The target is a Eubacteriales transposase, possibly a single domain of it: MSKKRRTWSAQEKSEIVLEILREDQTLAEISKKYEIAQPVLSRWKADFINNMAAAFDKKGENVEKIRKQHEEEKEVL

The starting binder is a nanobody: QVQLVESGGGLVQAGGSLRLSCAASGRTSSILAMGWFRQAPGKEREFVAAIIPLIGITYYADSVKGRFTISRDNAKNTVYLQMNSLKPEDTAVYYCAAAALNTDYDDLAFDLYWGQGTQVTVSS

A model of the two together, with the target as the first chain:
Amino acid sequence: MSKKRRTWSAQEKSEIVLEILREDQTLAEISKKYEIAQPVLSRWKADFINNMAAAFDKKGENVEKIRKQHEEEKEVL
Amino acid sequence: QVQLVESGGGLVQAGGSLRLSCAASGRTSSILAMGWFRQAPGKEREFVAAIIPLIGITYYADSVKGRFTISRDNAKNTVYLQMNSLKPEDTAVYYCAAAALNTDYDDLAFDLYWGQGTQVTVSS
């Protein structure tokens, strides 16, 4: 049973997401390391990517290329 | 607050090279991504390249892959765009951008900052 943790700060979430994005470790390994369920980590990764892309789009930027490149990397599984 | 200052633009002949710099100052510890966009006269601003400086992952638009390289110097809070094999269609104002984590809330939210731009002109 994973340790019961209170809410995570944006800074803590971002640091963990950066580890996920490096792909040096599997999601399962990171889940074990931080005692955070894999569905939660997957949600944080999605929030990071989508919210960053949305911020760029608010300024009239075409962020679809950034999101597409990340999705292509994801599909190489 | 984050301030971005671009430099390194100029006039270059086709086939030549330029290196752009973007120095960040202010609340730089919150910056999670930096990148370059460009805008040619009469066109919409378009994505060129981006980097996540803490982990070194890079992204490129198809039109510049193999010719442009984005890199970072984290000690200087600076990213670079090395532009090789330049073509007249690369002529544009190049803007540096940064996405900074908004820590006022627990959600992963970002504030976006832009530089004033630097002109790159590639003559035939």

The site is mostly helical. The binder's CDR2 loop lies against target L18, L21 and R22, while CDR3 reaches from target A10 and K13 across to F48, M52 and F56, with help from CDR1 and the framework. Numbering runs sequentially along each chain, without an antibody scheme. All structures and outcomes here are computed, and none has been confirmed by experiment.

## Variant 1

Problem: Binder D107 grazes target A10, and L108 sits among target K13, S14, W44 and F48. True or false: D107E+L108F would boost predicted affinity.

Solution: True, predicted affinity goes up, and this becomes the current lead. F108 keeps those contacts and a backbone hydrogen bond to target N51, and adds target V17 and D47. E107 still only grazes, so the likelier cause is the ring filling the pocket more fully.

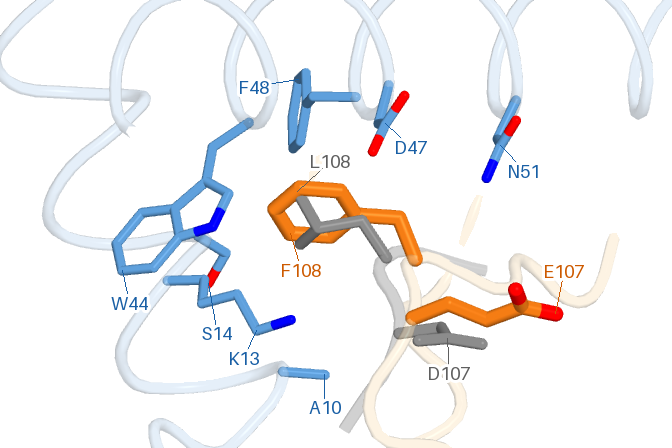
D107E+L108F near target A10, K13, W44 and F48, with old side chains gray, new ones orange and target residues blue. Here and below, any dashes link polar atoms that lie close in one sampled model; only those that persist from model to model count as bonds in the text.

## Variant 2

Problem: Binder I55 rests on target L18, L21 and R22, while Y59 has no stable contact. Is I55E+Y59T bad news for predicted binding?

Solution: Yes, predicted binding suffers badly, and no reliable pose emerges. A charge against two leucines is probably costly, even with an arginine nearby, though Y59T may share the blame.

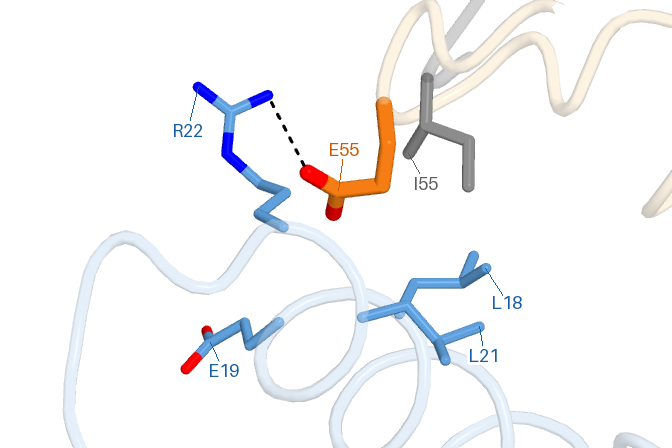
I55E beside target L18, E19, L21 and R22.

## Variant 3

Problem: Binder I52 brushes target L18 and L21, and Y59 has no regular partner. Is I52A+Y59E a predicted gain-of-affinity pair?

Solution: No, it reduces predicted affinity. Neither new residue holds a contact, the binder shifts, and its D106 loses a backbone hydrogen bond to target K13. The old side chains may help position CDR2 despite touching little.

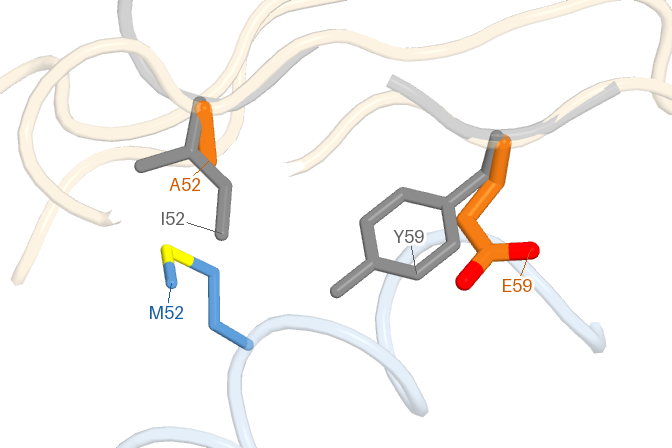
I52A+Y59E with target M52, the old binder laid onto the new pose.

## Variant 4

Problem: Binder I57 leans on target L21, while I52 and Y59 make little or no contact. Does I52L+I57D+Y59R make this a weaker predicted binder?

Solution: Yes, it is predicted to be much weaker. In a shifted pose, L52 meets target M52 and R59 skims target I49, but D57 finds no partner. An acid may suit position 57 poorly, although its effect is not isolated.

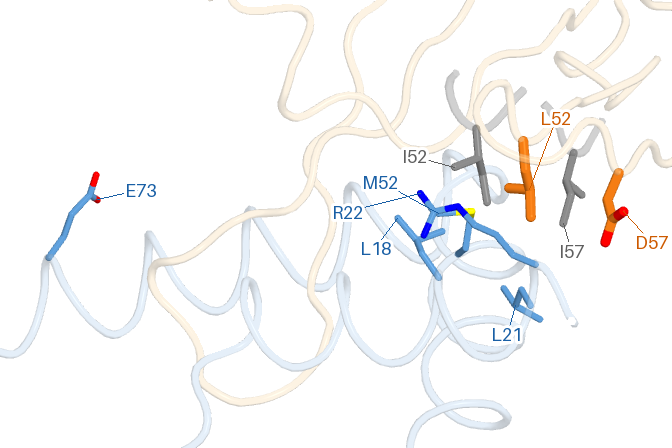
I52L+I57D among target L18, L21, R22 and M52.

## Variant 5

Problem: Binder T103 lightly touches target Q11, as Y105 and E107 do target A10. True or false: T103S+Y105S+E107D would raise computed affinity.

Solution: False; computed affinity drops steeply. Neither serine holds a contact, D107 grazes target A10 and K13, and binder W114 leaves target F56 as the pose moves. Such modest contacts hardly explain the drop; perhaps the larger residues support CDR3's shape.

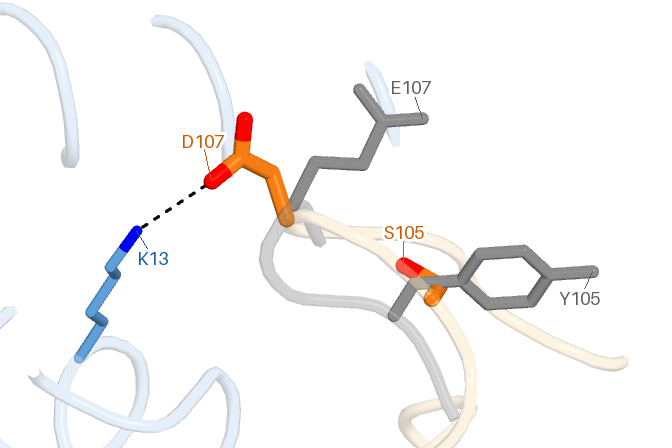
Y105S+E107D near target K13.

## Variant 6

Problem: Binder L32 lies against target F48, T103 brushes target Q11, and F108 fills the pocket by target W44. Does L32V+T103V+F108W spell trouble for modelled binding?

Solution: Yes, modelled binding suffers greatly, and the binder cannot be placed with confidence. Tryptophan may be too bulky for the pocket, but either valine could also matter.

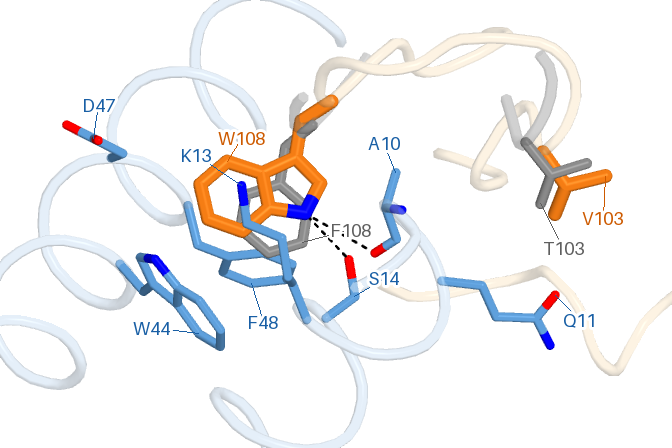
T103V+F108W with target Q11, K13, W44 and F48.

## Variant 7

Problem: Binder I57 touches target L21, and F108 nestles against target V17, W44 and F48. Is I57N+F108W expected to gain affinity?

Solution: No, expected affinity falls sharply, with no dependable pose. Both variants carrying W108 fare alike, which strengthens the suspicion of crowding, though neither tests it alone.

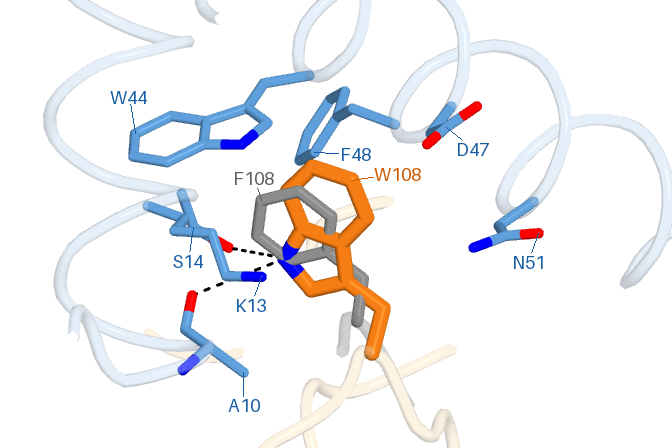
F108W amid target K13, S14, W44 and F48.

## Variant 8

Problem: Binder D106 hydrogen-bonds through its backbone to target K13, beside the pocket holding F108. Does D106V+F108M weaken predicted binding?

Solution: Yes, predicted binding is weaker. The pose shifts, yet V106 keeps the bond, and M108 retains the pocket contacts and adds target A10. The contacts do not explain the loss; a flexible methionine may fit less snugly than a rigid ring.

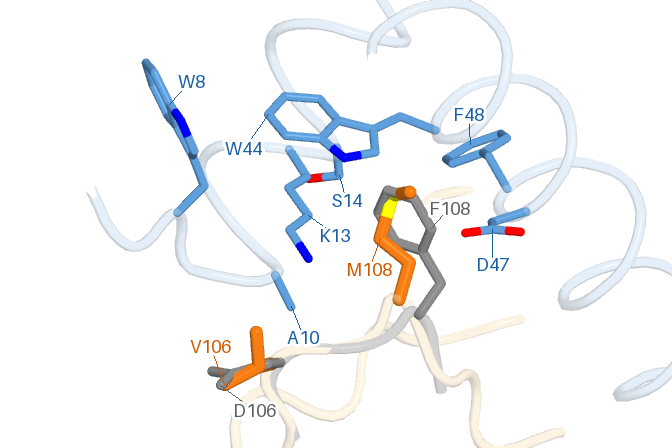
D106V+F108M with target A10, K13, W44 and F48.

## Variant 9

Problem: Binder I57 contacts target L21, A109 has no stable partner, and F110 lies on target F48, N51 and M52. True or false: I57R+A109V+F110Y would boost modelled affinity.

Solution: True, modelled affinity rises, making this the current lead. R57 forms a salt bridge with target E23, and Y110 hydrogen-bonds to the backbone of target F48 while staying against N51 and M52. V109 remains unengaged, and binder E44 gains a salt bridge to target K59. The new polar pairings plausibly help, but the credit cannot be divided.

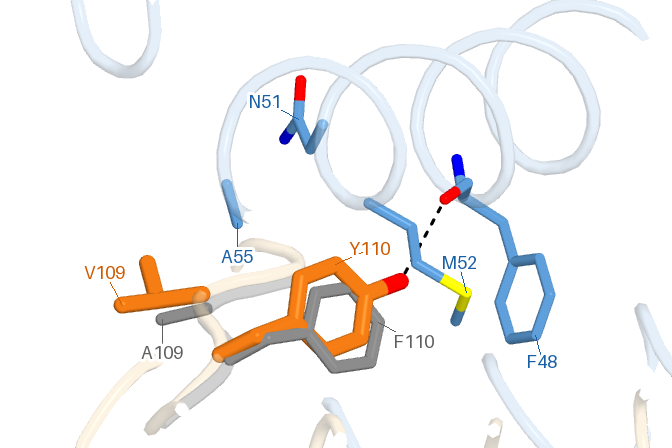
A109V+F110Y beside target F48, N51, M52 and A55.

## Variant 10

Problem: Binder I52 skims target L18, L21 and F48, L54 rests on target L18, and Y110 bonds to target F48. Is I52F+L54F+Y110W bad news for computed binding?

Solution: No, the news is neutral: computed binding is about level, and the current lead stays. In a shifted pose, F52 engages target L21, F48 and L77, F54 loses contact, and W110 keeps the hydrogen bond. Gains and losses may cancel.

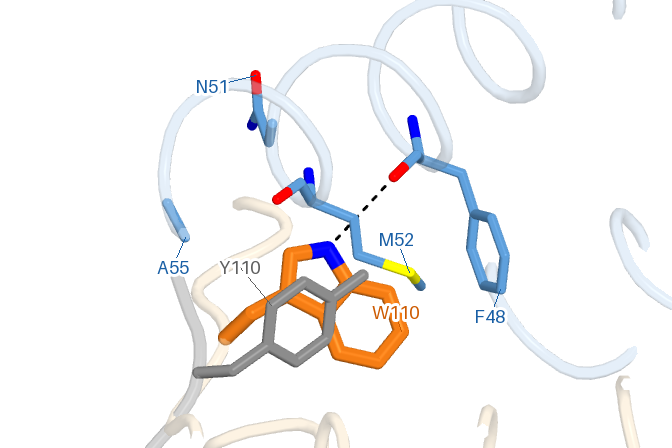
Y110W against target F48, N51, M52 and A55.

## Variant 11

Problem: Binder R57 pairs with target E23, Y110 bonds to target F48, and L112 covers target A55 and F56. Is R57L+Y110K+L112F a predicted gain-of-affinity combination?

Solution: No, it greatly reduces predicted affinity and leaves the pose uncertain. Lysine puts a charge where a ring covered target M52, a plausible penalty. The lost arginine or added bulk at binder position 112 may contribute.

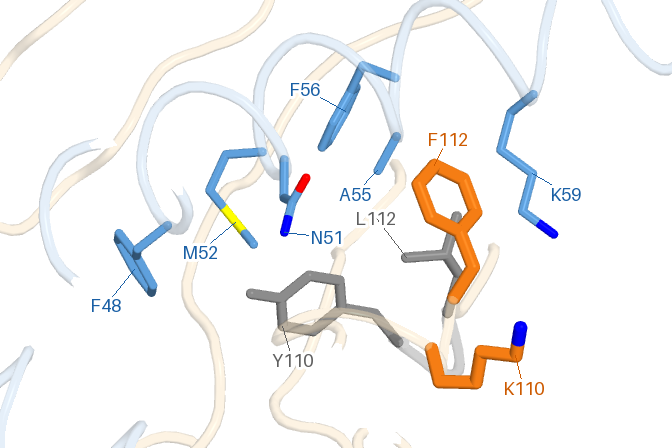
Y110K+L112F near target F48, M52, A55 and F56.

## Variant 12

Problem: Binder L32 meets target F48, N102 has no lasting contact, and L112 sits on target A55 and F56. Does L32I+N102D+L112F make a weaker modelled binder?

Solution: Yes, modelled binding is far weaker, with no trustworthy pose. Both leucine replacements remain hydrophobic, so shape may matter at these positions, although the new charge in CDR3 is another candidate.

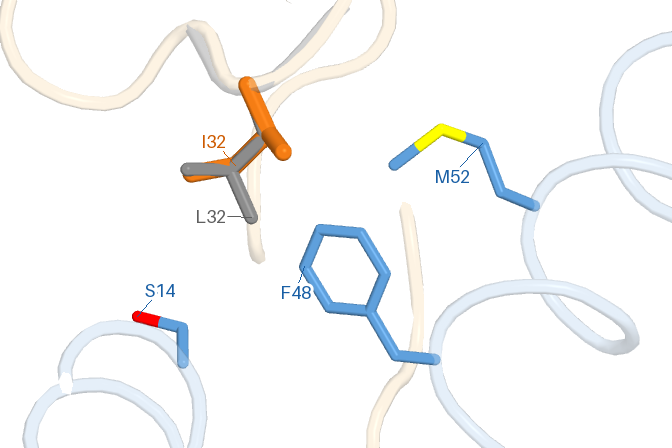
L32I with target S14, F48 and M52, the variant laid onto the earlier pose.

## Variant 13

Problem: Binder I55 touches target L18, L21 and R22, R57 pairs with target E23, and D106 bonds to target K13. True or false: I55V+R57T+D106L would increase predicted affinity.

Solution: True, predicted affinity climbs, and this is now the current lead. L106 keeps the backbone bond and adds contact with target T7. V55 holds target L18 and R22, while T57 just brushes target L21. The salt bridges to target E23 and K59 both vanish, so neither seems essential; the leucine's new packing may outweigh them.

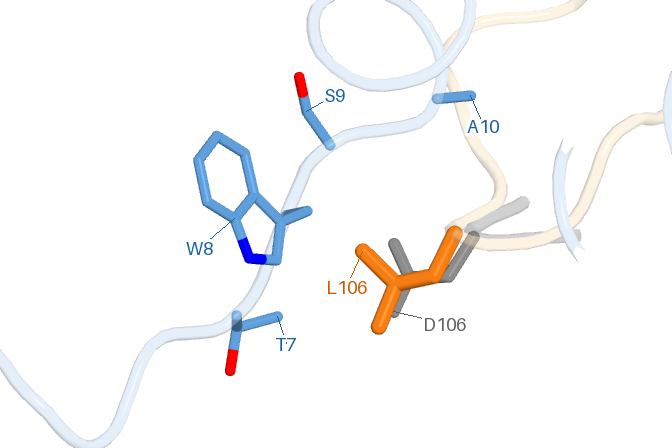
D106L by target T7, W8, S9 and A10, the old binder laid onto the new pose.

## Variant 14

Problem: Binder L32 contacts target F48, V55 contacts target L18 and R22, and Y105 grazes target A10. Is L32F+V55Y+Y105L bad news for expected binding?

Solution: Yes, expected binding suffers severely, and no convincing pose appears. The new rings may overfill spaces suited to smaller side chains, or CDR3 may miss its Y105.

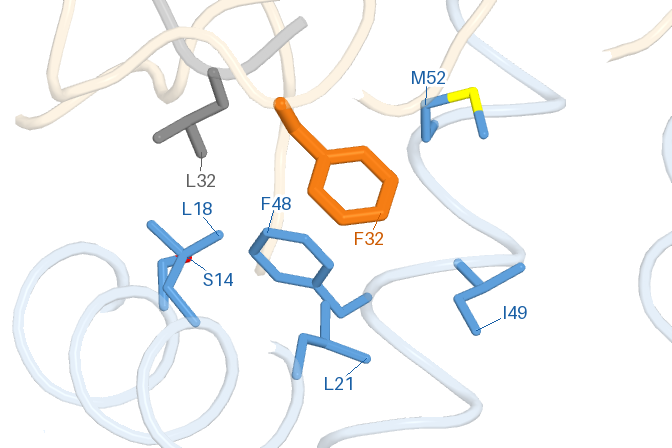
L32F among target S14, L18, F48 and M52.

## Variant 15

Problem: Binder L32 leans on target F48, whose backbone accepts a hydrogen bond from binder Y110. Does L32Y+Y110F bring a computed gain in affinity?

Solution: No, it lowers computed affinity. Y32 adds target S14 and L18, but F110 cannot make the hydrogen bond. Binder A97, A99 and F108 also lose target F56, M52 and V17, respectively. The missing hydroxyl and looser packing probably outweigh the additions.

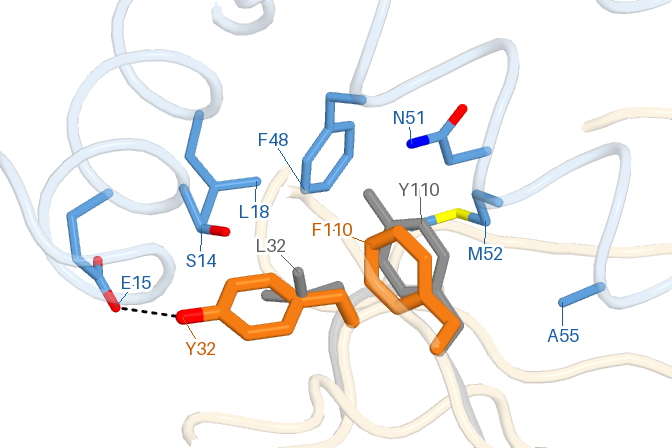
L32Y+Y110F with target S14, L18, F48 and M52.

## Variant 16

Problem: Binder L32 touches target F48, T57 skims target L21, and A97 lies against target F56. Does L32F+T57I+A97S leave a weaker predicted binder?

Solution: Yes, predicted binding is much weaker, and the pose is unresolved. A ring at position 32 again accompanies a loss, though a polar serine against target F56 could also hurt.

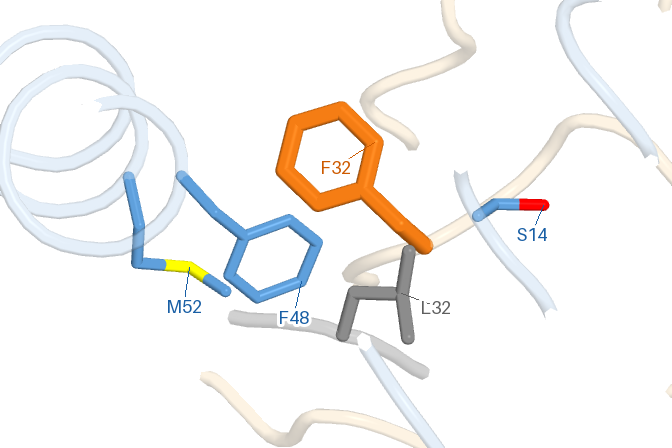
L32F beside target S14, F48 and M52.

## Variant 17

Problem: Binder Y59 now grazes target I49, Q69 and E73, Y110 bonds to target F48, and L112 covers target A55 and F56. True or false: Y59S+Y110V+L112W would boost expected affinity.

Solution: False; expected affinity plunges, without a credible pose. Valine offers neither the ring nor the hydrogen bond of Y110, and W112 may crowd the helix. Any of the three substitutions could be responsible.

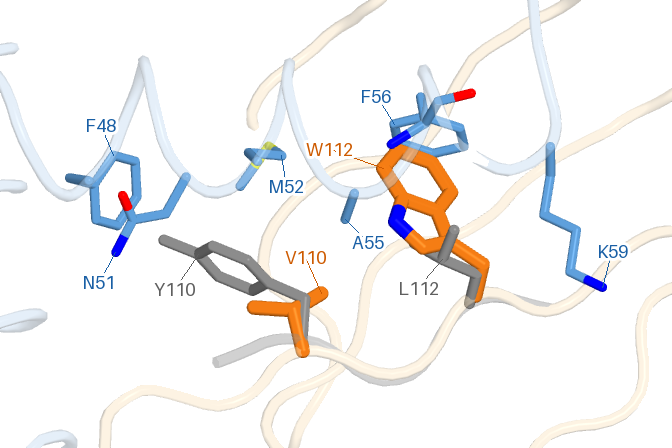
Y110V+L112W near target F48, M52, A55 and F56, the variant laid onto the earlier pose.

## The resulting design

The best design is variant 13, predicted to bind far better than the start and modelled with a confident interface. It carries I55V+I57T+D106L+D107E+L108F+A109V+F110Y.

Its sequence is: QVQLVESGGGLVQAGGSLRLSCAASGRTSSILAMGWFRQAPGKEREFVAAIIPLVGTTYYADSVKGRFTISRDNAKNTVYLQMNSLKPEDTAVYYCAAAALNTDYLEFVYDLYWGQGTQVTVSS

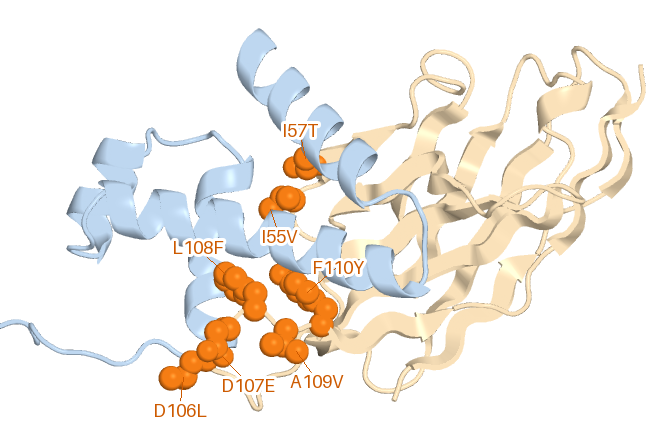
The final complex, with the target pale blue, the binder pale orange and side chains that differ from the start as orange spheres.

## What the target wants

The predictions favor a largely hydrophobic interface built around two CDR3 rings. Binder position 108 does best with phenylalanine among target V17, W44 and F48. Position 110 favors an aromatic residue that can donate a hydrogen bond to the backbone of target F48, meaning tyrosine or possibly tryptophan.

Around them, the favored binder has leucine at 106 against target T7, at 32 against target F48, and at 112 against target A55 and F56. Valine or isoleucine at 55 covers target L18, and alanines at 33, 97 and 99 fit against target M52 and F56, with framework F37 and W114 alongside. Position 57 accepts isoleucine, arginine or threonine.

The predictions discourage rings at binder positions 32 and 112, tryptophan or methionine at 108, acids at 55 and 57, nonaromatic residues at 110, and replacing Y59 or Y105. Because every variant combines substitutions, each of these preferences remains an inference.